Q: A phenylalanine sits midway along a strand in the binding site of this target, a bacterial Roadblock/LC7 domain-containing protein.

The target sequence is: MIQSAAPQVEIETRMRDIVKFGSYEAVYLFSEEGLYLAKAHSDDPLDEERLAEISLILNDVKRLANTLGKIQRLKEVFMEGDNFRKIIFRFFTAFGQNVVLAAVVAPHKTYRRYTNDLQRMINSFEFNEE

The starting minibinder is: MLLIVTFENGDGDLHLEGDFDEKNPDKILKEKIVLKDKNGEEVYDEENEPFFKKLYRRFMKKSAKIVRIKN

This is the structural model for those sequences.
């Protein structure tokens, strides 16, 4: 059965648009288990290496938050380096599970409107509401 | 590096903020805990400071590679 392939396609299409606008350099939607459900990135050949490294730090963030009893209340982790590039982890519920939207934001670009819009779009898909 | 962690706390979001020198990662973080209650007022939350410091130490050891080196 083709199960909601349209949600992944629509999500990735929107992600690619944001990357084309130059605001995101990369964006990923991770499942609760840490597998990606959707992704988009620039033509930078380092983006697969970046995906792996982002996944590792996300797992560390989740492990620390869980150990300290904060995992269910965690909404966002924002990091900005001295080069003004940002990494965002946005935690929310979608598809009946706790997902994470992770984005690498280009230097000097804003992220909140795009991230909020993407979260709303993802939440608008009713996933397997039997 | 600026680190901000946001989590839900009853009537509103709690923002834990720190700014640090990436070249001296063991220096004391500049911290500002911003809790917004339903009236929009800032409150101090001592309970969450240890979480922020532990998260910061974890990021300093692992994330500089992702944020700074790859860029």
């Amino acid at each position: 059965m083709i199960q909601s392939a349209a949600p992944q396609v629509e999500i990735e299409t929107r992600m690619r648009d944001i990357v084309k606008f130059g605001s995101y350099e990369a964006v990923y939607l991770f499942s609760e288990e840490g597998l990606y459900l959707a992704k988009a990135h620039s033509d930078d050949p380092l983006d697969e290496e970046r995906l792996a490294e982002i996944s590792l730090i996300l797992n560390d963030v989740k492990r620390l938050a869980n150990t300290l009893g904060k995992i269910q209340r965690l909404k966002e982790v924002f990091m900005e380096g001295d080069n003004f590039r940002k990494i965002i982890f946005r935690f929310f519920t979608a598809f009946g599970q706790n997902v994470v939207l992770a984005a690498v934001v280009a230097p000097h670009k804003t992220y909140r409107r795009y991230t909020n819009d993407l979260q709303r779009m993802i939440n608008s898909f009713e996933f397997n509401e039997e | 590096m600026l680190l901000i962690v946001t989590f839900e706390n009853g009537d509103g979001d709690l923002h834990l903020e720190g700014d640090f020198d990436e070249k001296n990662p063991d220096k004391i973080l500049k911290e500002k805990i911003v809790l917004k209650d339903k009236n929009g007022e800032e409150v101090y939350d001592e309970e969450n400071e240890p979480f922020f410091k532990k998260l910061y130490r974890r990021f300093m050891k692992k994330s500089a590679k992702i944020v700074r080196i790859k860029n």

How do they fit together?

A: That phenylalanine is target F78. The binder's first strand pairs with the target strand through backbone hydrogen bonds between R73 and E80, while the binder's helix covers a hydrophobic surface including target I54, I57, V61 and L64. All structures, gains, losses and neutral effects here are computed, not measured. Each mutant is built on and compared with the baseline, the best design so far.

Q: Is there any binding benefit from F7N/E8G?

A: None; it is a large predicted liability. In the first strand, binder F7 rests against target R73 and L74, and binder E8 pairs with the R73 backbone. The mutant cannot be placed reliably. Losing a hydrophobic ring and adding a flexible glycine could both undermine the strand pairing.

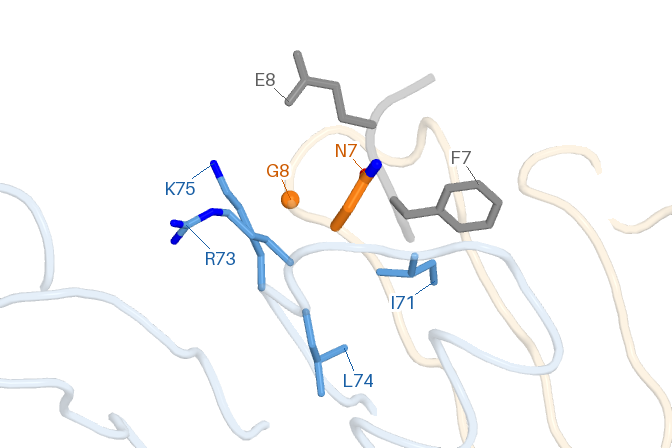
F7N/E8G beside target I71, R73, L74 and K75, with old side chains gray, new ones orange and target residues blue. These views use one predicted model apiece and draw its polar contacts as dashes; the text follows the consensus of the predictions, so the two can differ.

Q: I only have budget for mutants that improve binding. Does F7E/K54S qualify?

A: It doesn't; predicted binding goes down. The ring against target L74 becomes an acid, and the helix lysine lying on target L64 and L68 becomes a small serine. No dependable arrangement emerges, so lost hydrophobic contact is only a plausible cause.

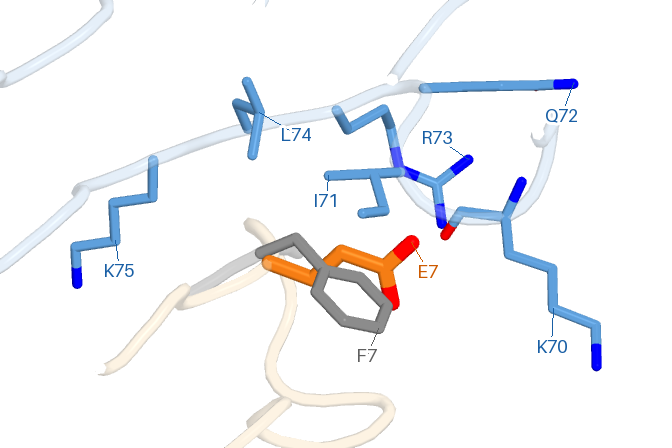
F7E alongside target K70 through K75.

Q: Suppose F7W/K54V were present. Would this be a poorer binder?

A: No, it is modelled as about equally good. Binder W7 keeps the contact with target L74, while V54 only grazes target L64, and binder M1 and S63 pick up target M79. Position 7 seems to accept another aromatic ring. The starting design remains the baseline.

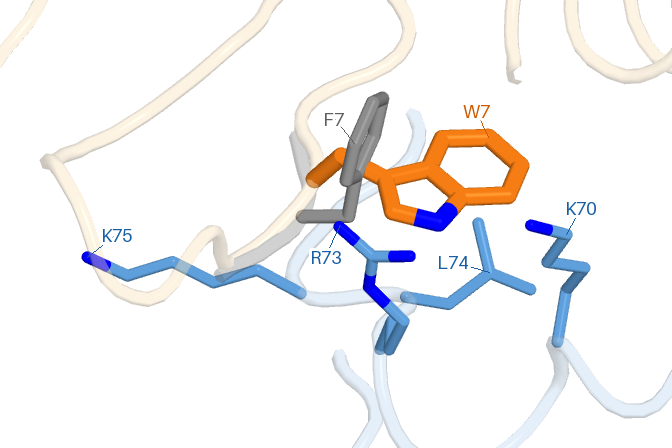
F7W near target K70, R73, L74 and K75.

Q: Can you tell me whether L2K improves affinity?

A: No, predicted affinity is steady. Like leucine, this first-strand lysine lies against target F78 and pairs with the backbone of target E80. Its long carbon chain probably substitutes for leucine's, and the hydrogen bond needs no particular side chain.

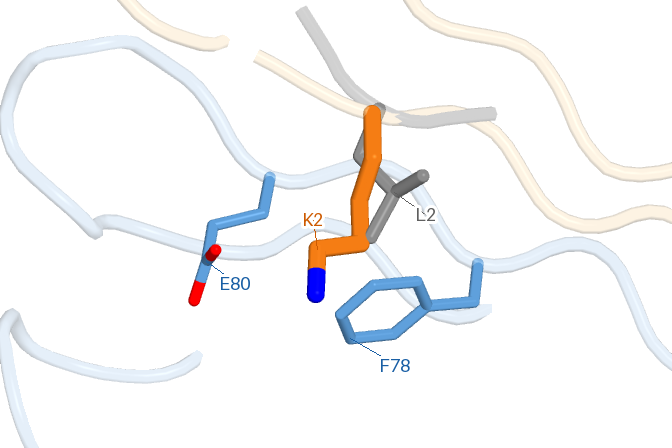
L2K with target F78 and E80.

Q: What is the expected outcome of N48Q/I66T relative to the baseline?

A: Likely comparable. In the helix, binder position 48 loses its hydrogen bond to target K70. Binder I66 touches target E53, I54, I57 and I87, whereas threonine reaches only I87. The contacts don't explain why these losses cost so little.

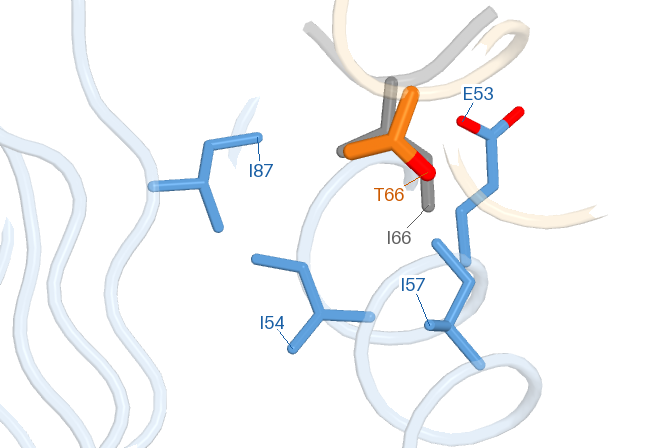
I66T among target E53, I54, I57 and I87.

Q: True or false: E22K/K62Y binds less tightly than the baseline.

A: False; computed binding is roughly equal. The loop edit at 22 removes a hydrogen bond to target D82, but also a repulsion between the two acids. The helix edit at 62 trades a salt bridge with target D60 for contact with target I57. These exchanges may cancel out.

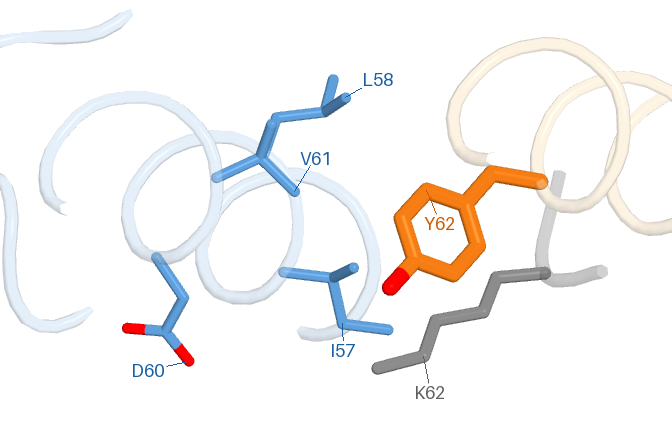
K62Y beside target I57, L58, D60 and V61.

Q: Does N9F bring any binding benefit?

A: Yes, a large predicted benefit. In the first strand, binder N9 hardly reaches target R73, whereas phenylalanine lies against target K70, whose long side chain offers a ring some nonpolar surface. The binder also shifts: its F7 reaches target A65, and its E8 adds a backbone hydrogen bond to target Q72. The new packing and longer strand pairing probably outweigh contacts lost at target D60 and I87. N9F joins the baseline.

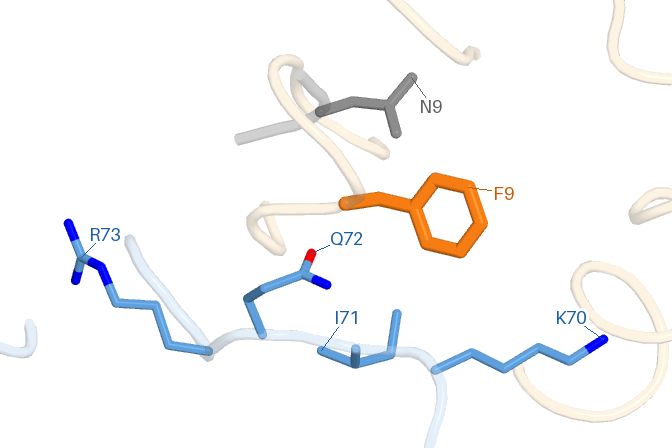
N9F with target K70, I71, Q72 and R73.

Q: Does F9Y/L55Y earn a place in my budget?

A: It doesn't; modelled binding falls. Binder Y9 still meets target K70 and adds I71. In the helix, however, binder L55 sits against target A65 and I71, while tyrosine merely brushes target L64. A poor fit for the bulkier ring at 55 is a reasonable guess, though neither edit is tested alone.

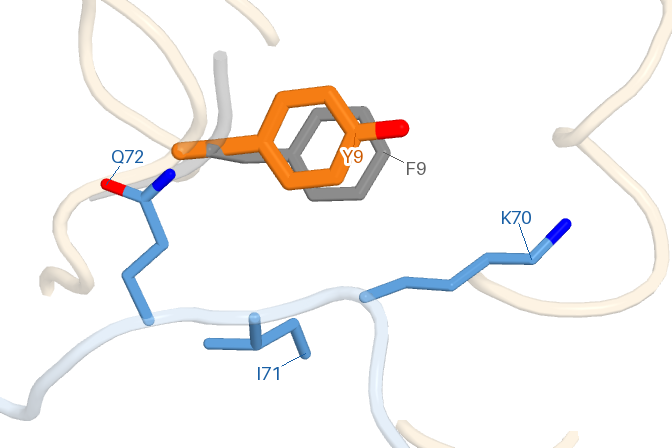
F9Y next to target K70, I71 and Q72.

Q: With F51V in place, would the binder be poorer?

A: No, it is predicted to be about as good. Binder F51 reaches from the helix to target L68, K70 and I71, and valine only skims L68. Despite its contacts, this ring appears dispensable. The baseline keeps F51.

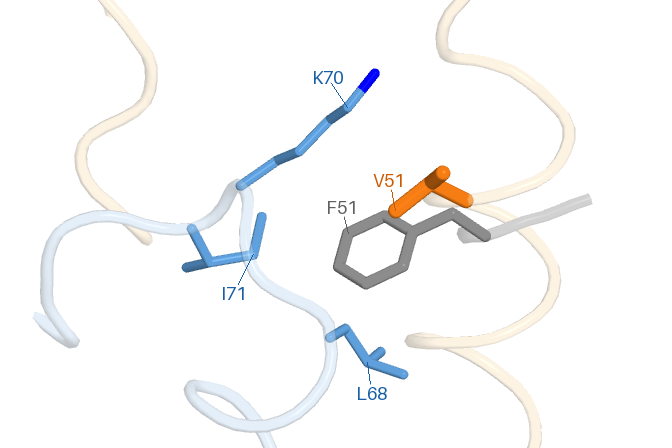
F51V facing target L68, K70 and I71.

Q: Does L2Y/L14F improve affinity?

A: No, predicted affinity drops. Binder Y2 keeps the backbone bond to target E80 but leaves target F78. In the second strand, position 14 loses its faint touch on target I71, and binder F7 also leaves target A65. Neither new ring finds lasting packing on the target, and either could be responsible.

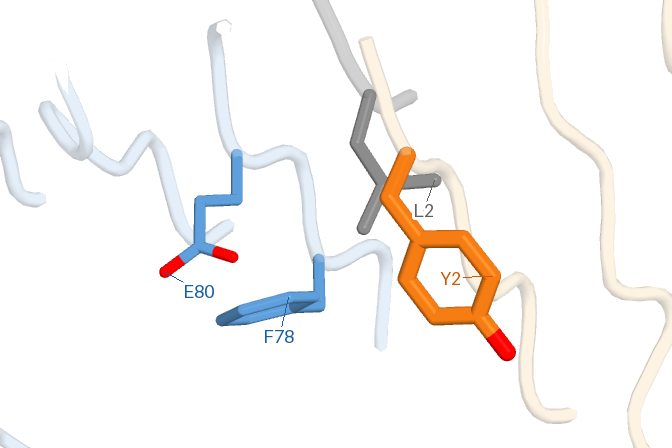
L2Y beside target F78 and E80.

Q: How is M1H/N71D expected to compare with the baseline?

A: Likely impaired. At the start of the first strand, histidine retains target G81 but loses methionine's contact with target M79, and binder E22 lets go of target D82. At the binder's other end, D71 preserves a backbone hydrogen bond to target R50. The visible losses point toward M1H without isolating it.

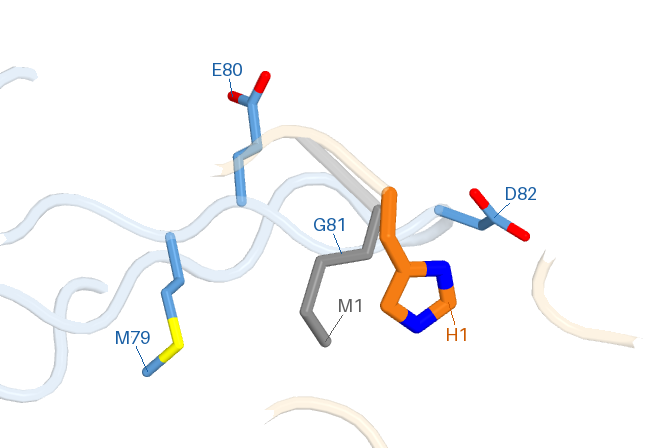
M1H alongside target M79 through D82.

Q: True or false: E8D/D13W binds less tightly than the baseline.

A: True, it is predicted to bind less tightly. Binder E8 pairs with target Q72 and R73 and forms a salt bridge with R73, while second-strand D13 forms one with target K75. The mutant sits differently, with D8 pairing to target K75 and E76 and W13 making no lasting contact. Both salt bridges disappear, which may help explain the altered strand alignment.

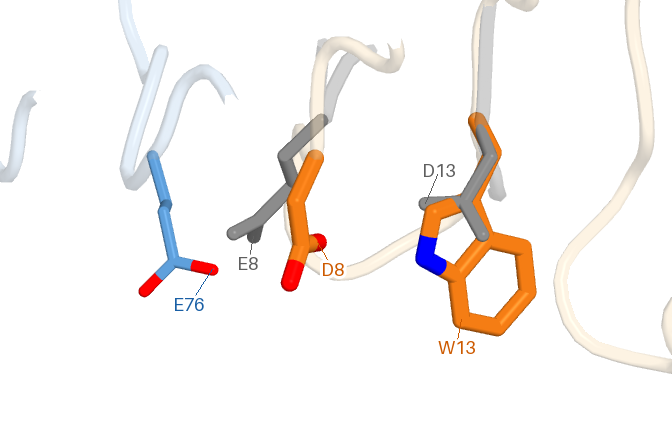
E8D/D13W near target E76, with the old binder laid onto the new pose.

Q: Suppose the binder carried F7L/F9E. Would it be poorer?

A: Yes, the prediction is poorer binding. Binder F7 spans target A65, I71 and L74, but leucine reaches only L74. Binder E9 gives up the ring's contact with target K70 and forms no stable salt bridge in return. This region seems to prefer broad nonpolar side chains.

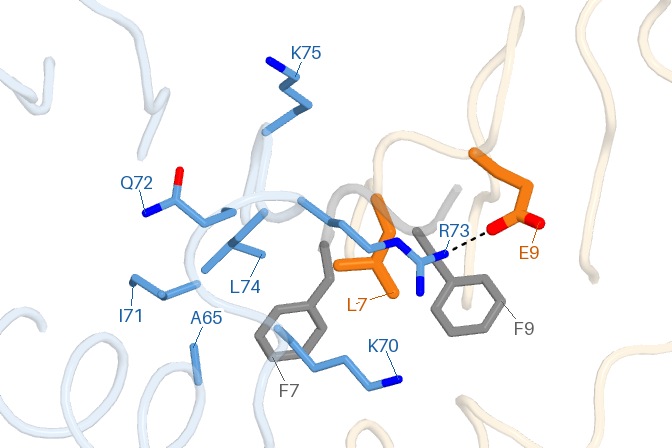
F7L/F9E with target A65 and K70 through K75.

Q: Would V5K/F59N raise affinity?

A: No, computed affinity drops sharply. Binder V5 in the strand touches target V77, and binder F59 in the helix touches target V61. The mutant has no trustworthy placement. Charged and polar groups probably suit this hydrophobic interior badly, though their separate effects are unknown.

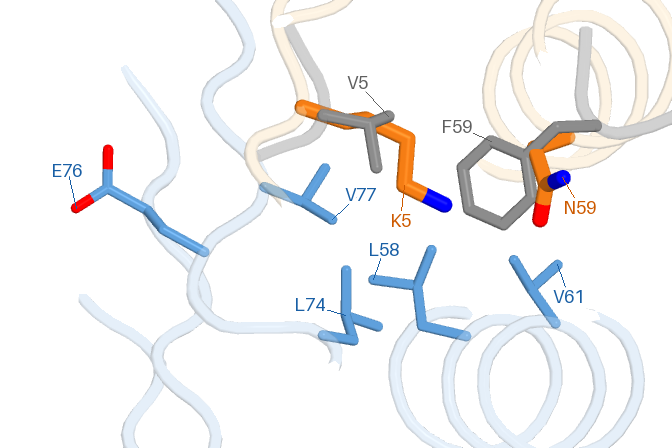
V5K/F59N laid onto the earlier design's pose, near target L58, V61, L74, E76 and V77.

Q: Is anything gained from M1H/D13E?

A: Nothing; it is a predicted liability. Binder E13 preserves the salt bridge to target K75. Binder H1 gains a backbone hydrogen bond to target D82 but again loses target M79, and binder E22 again leaves D82. The repeated pattern strengthens the suspicion against histidine here.

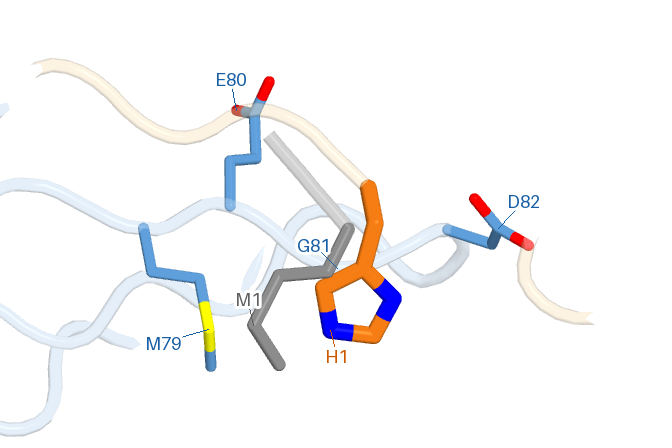
M1H near target M79, E80, G81 and D82.

Q: If I pay only for improved binding, does N48D qualify?

A: It doesn't; predicted binding declines. This helix position swaps a hydrogen bond for a salt bridge with target K70, and binder F59 gains target L74. Meanwhile binder F51 leaves target K70 and I71, and binder D13 loses its packing against target K75. Since F51V is tolerated, those losses are an incomplete explanation. The new charge pair may not repay the cost of shedding water.

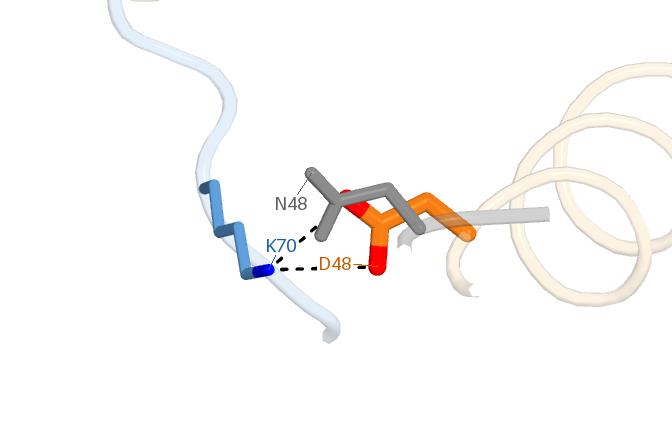
N48D beside target K70.

Q: Would L3I/K70L make a poorer binder?

A: No, a better one by prediction. First-strand position 3 touches target M79 either way, though isoleucine generally favors strands. Near the end of the helix, the binder's own K70 meets target M79 and I87, while leucine meets target I54 and I87. An uncharged side chain plausibly suits that hydrophobic patch, but the credit cannot be divided. Both edits join the baseline.

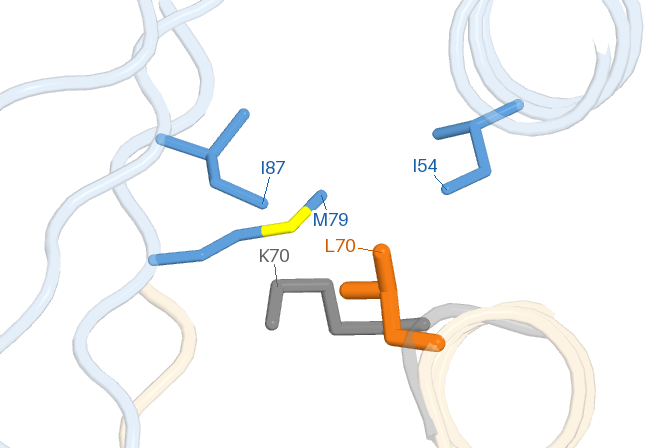
Binder K70L among target I54, M79 and I87.

Q: What outcome is expected for R58L/K62T against this baseline?

A: Likely improved. Binder L58 keeps arginine's contact with target L64. Binder T62 keeps target V61 but loses target I57, as does binder I66. Added contacts therefore don't explain the gain; removing two long, charged helix side chains from a hydrophobic surface might. Both edits are carried forward.

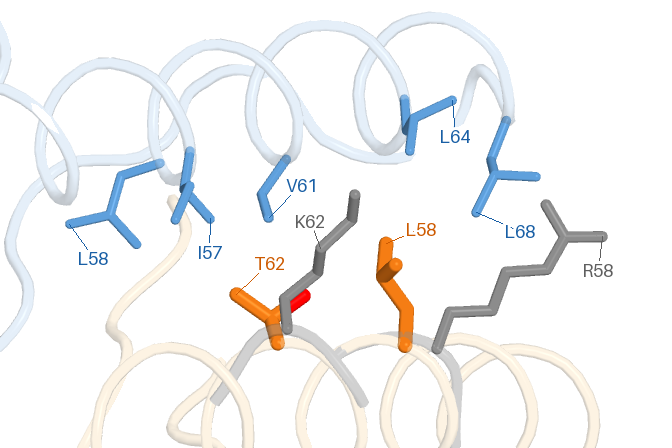
R58L/K62T facing target I57, L58, V61, L64 and L68.

Q: Which design is best overall?

A: The one carrying L3I/N9F/R58L/K62T/K70L, which ranks far above the start and has a confidently predicted interface.

Its sequence is: MLIIVTFEFGDGDLHLEGDFDEKNPDKILKEKIVLKDKNGEEVYDEENEPFFKKLYRLFMKTSAKIVRILN

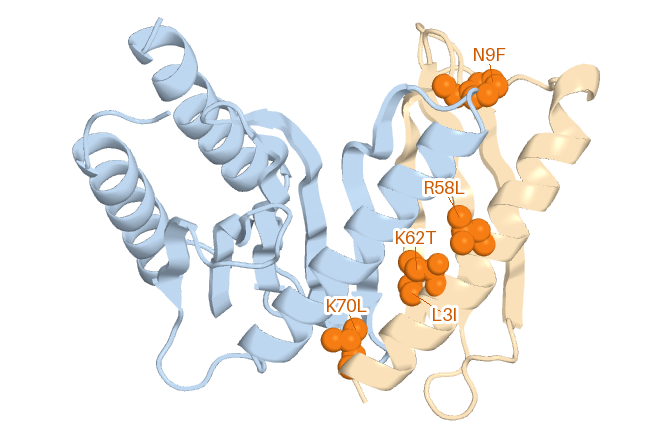
The whole final complex, with the target pale blue, the binder pale orange and side chains that differ from the start as orange spheres.

Q: What does this target want from a binder?

A: The predictions favor a strand paired along target Q72 to E80, with hydrophobic side chains at binder positions 3, 4 and 5 against target M79, F78 and V77. They favor aromatic rings at binder 7 and 9, with F9 against target K70 the clearest individual gain. Acids at binder 8 and 13 complement target R73 and K75.

On the binder's helix, they favor moderately sized, uncharged side chains: leucine at 55, 58 and 70 against target I71, L64 and the I54 and I87 patch, and threonine at 62 against target V61. Binder position 51 tolerates valine, and position 2 tolerates lysine in the starting design.

They disfavor aspartate at binder 48. On the evidence of paired edits only, they also discourage polar or charged replacements at binder 5, 7 and 59, glutamate at 9, glycine or aspartate at 8, histidine at 1, and bulky rings at 2, 13, 14 and 55.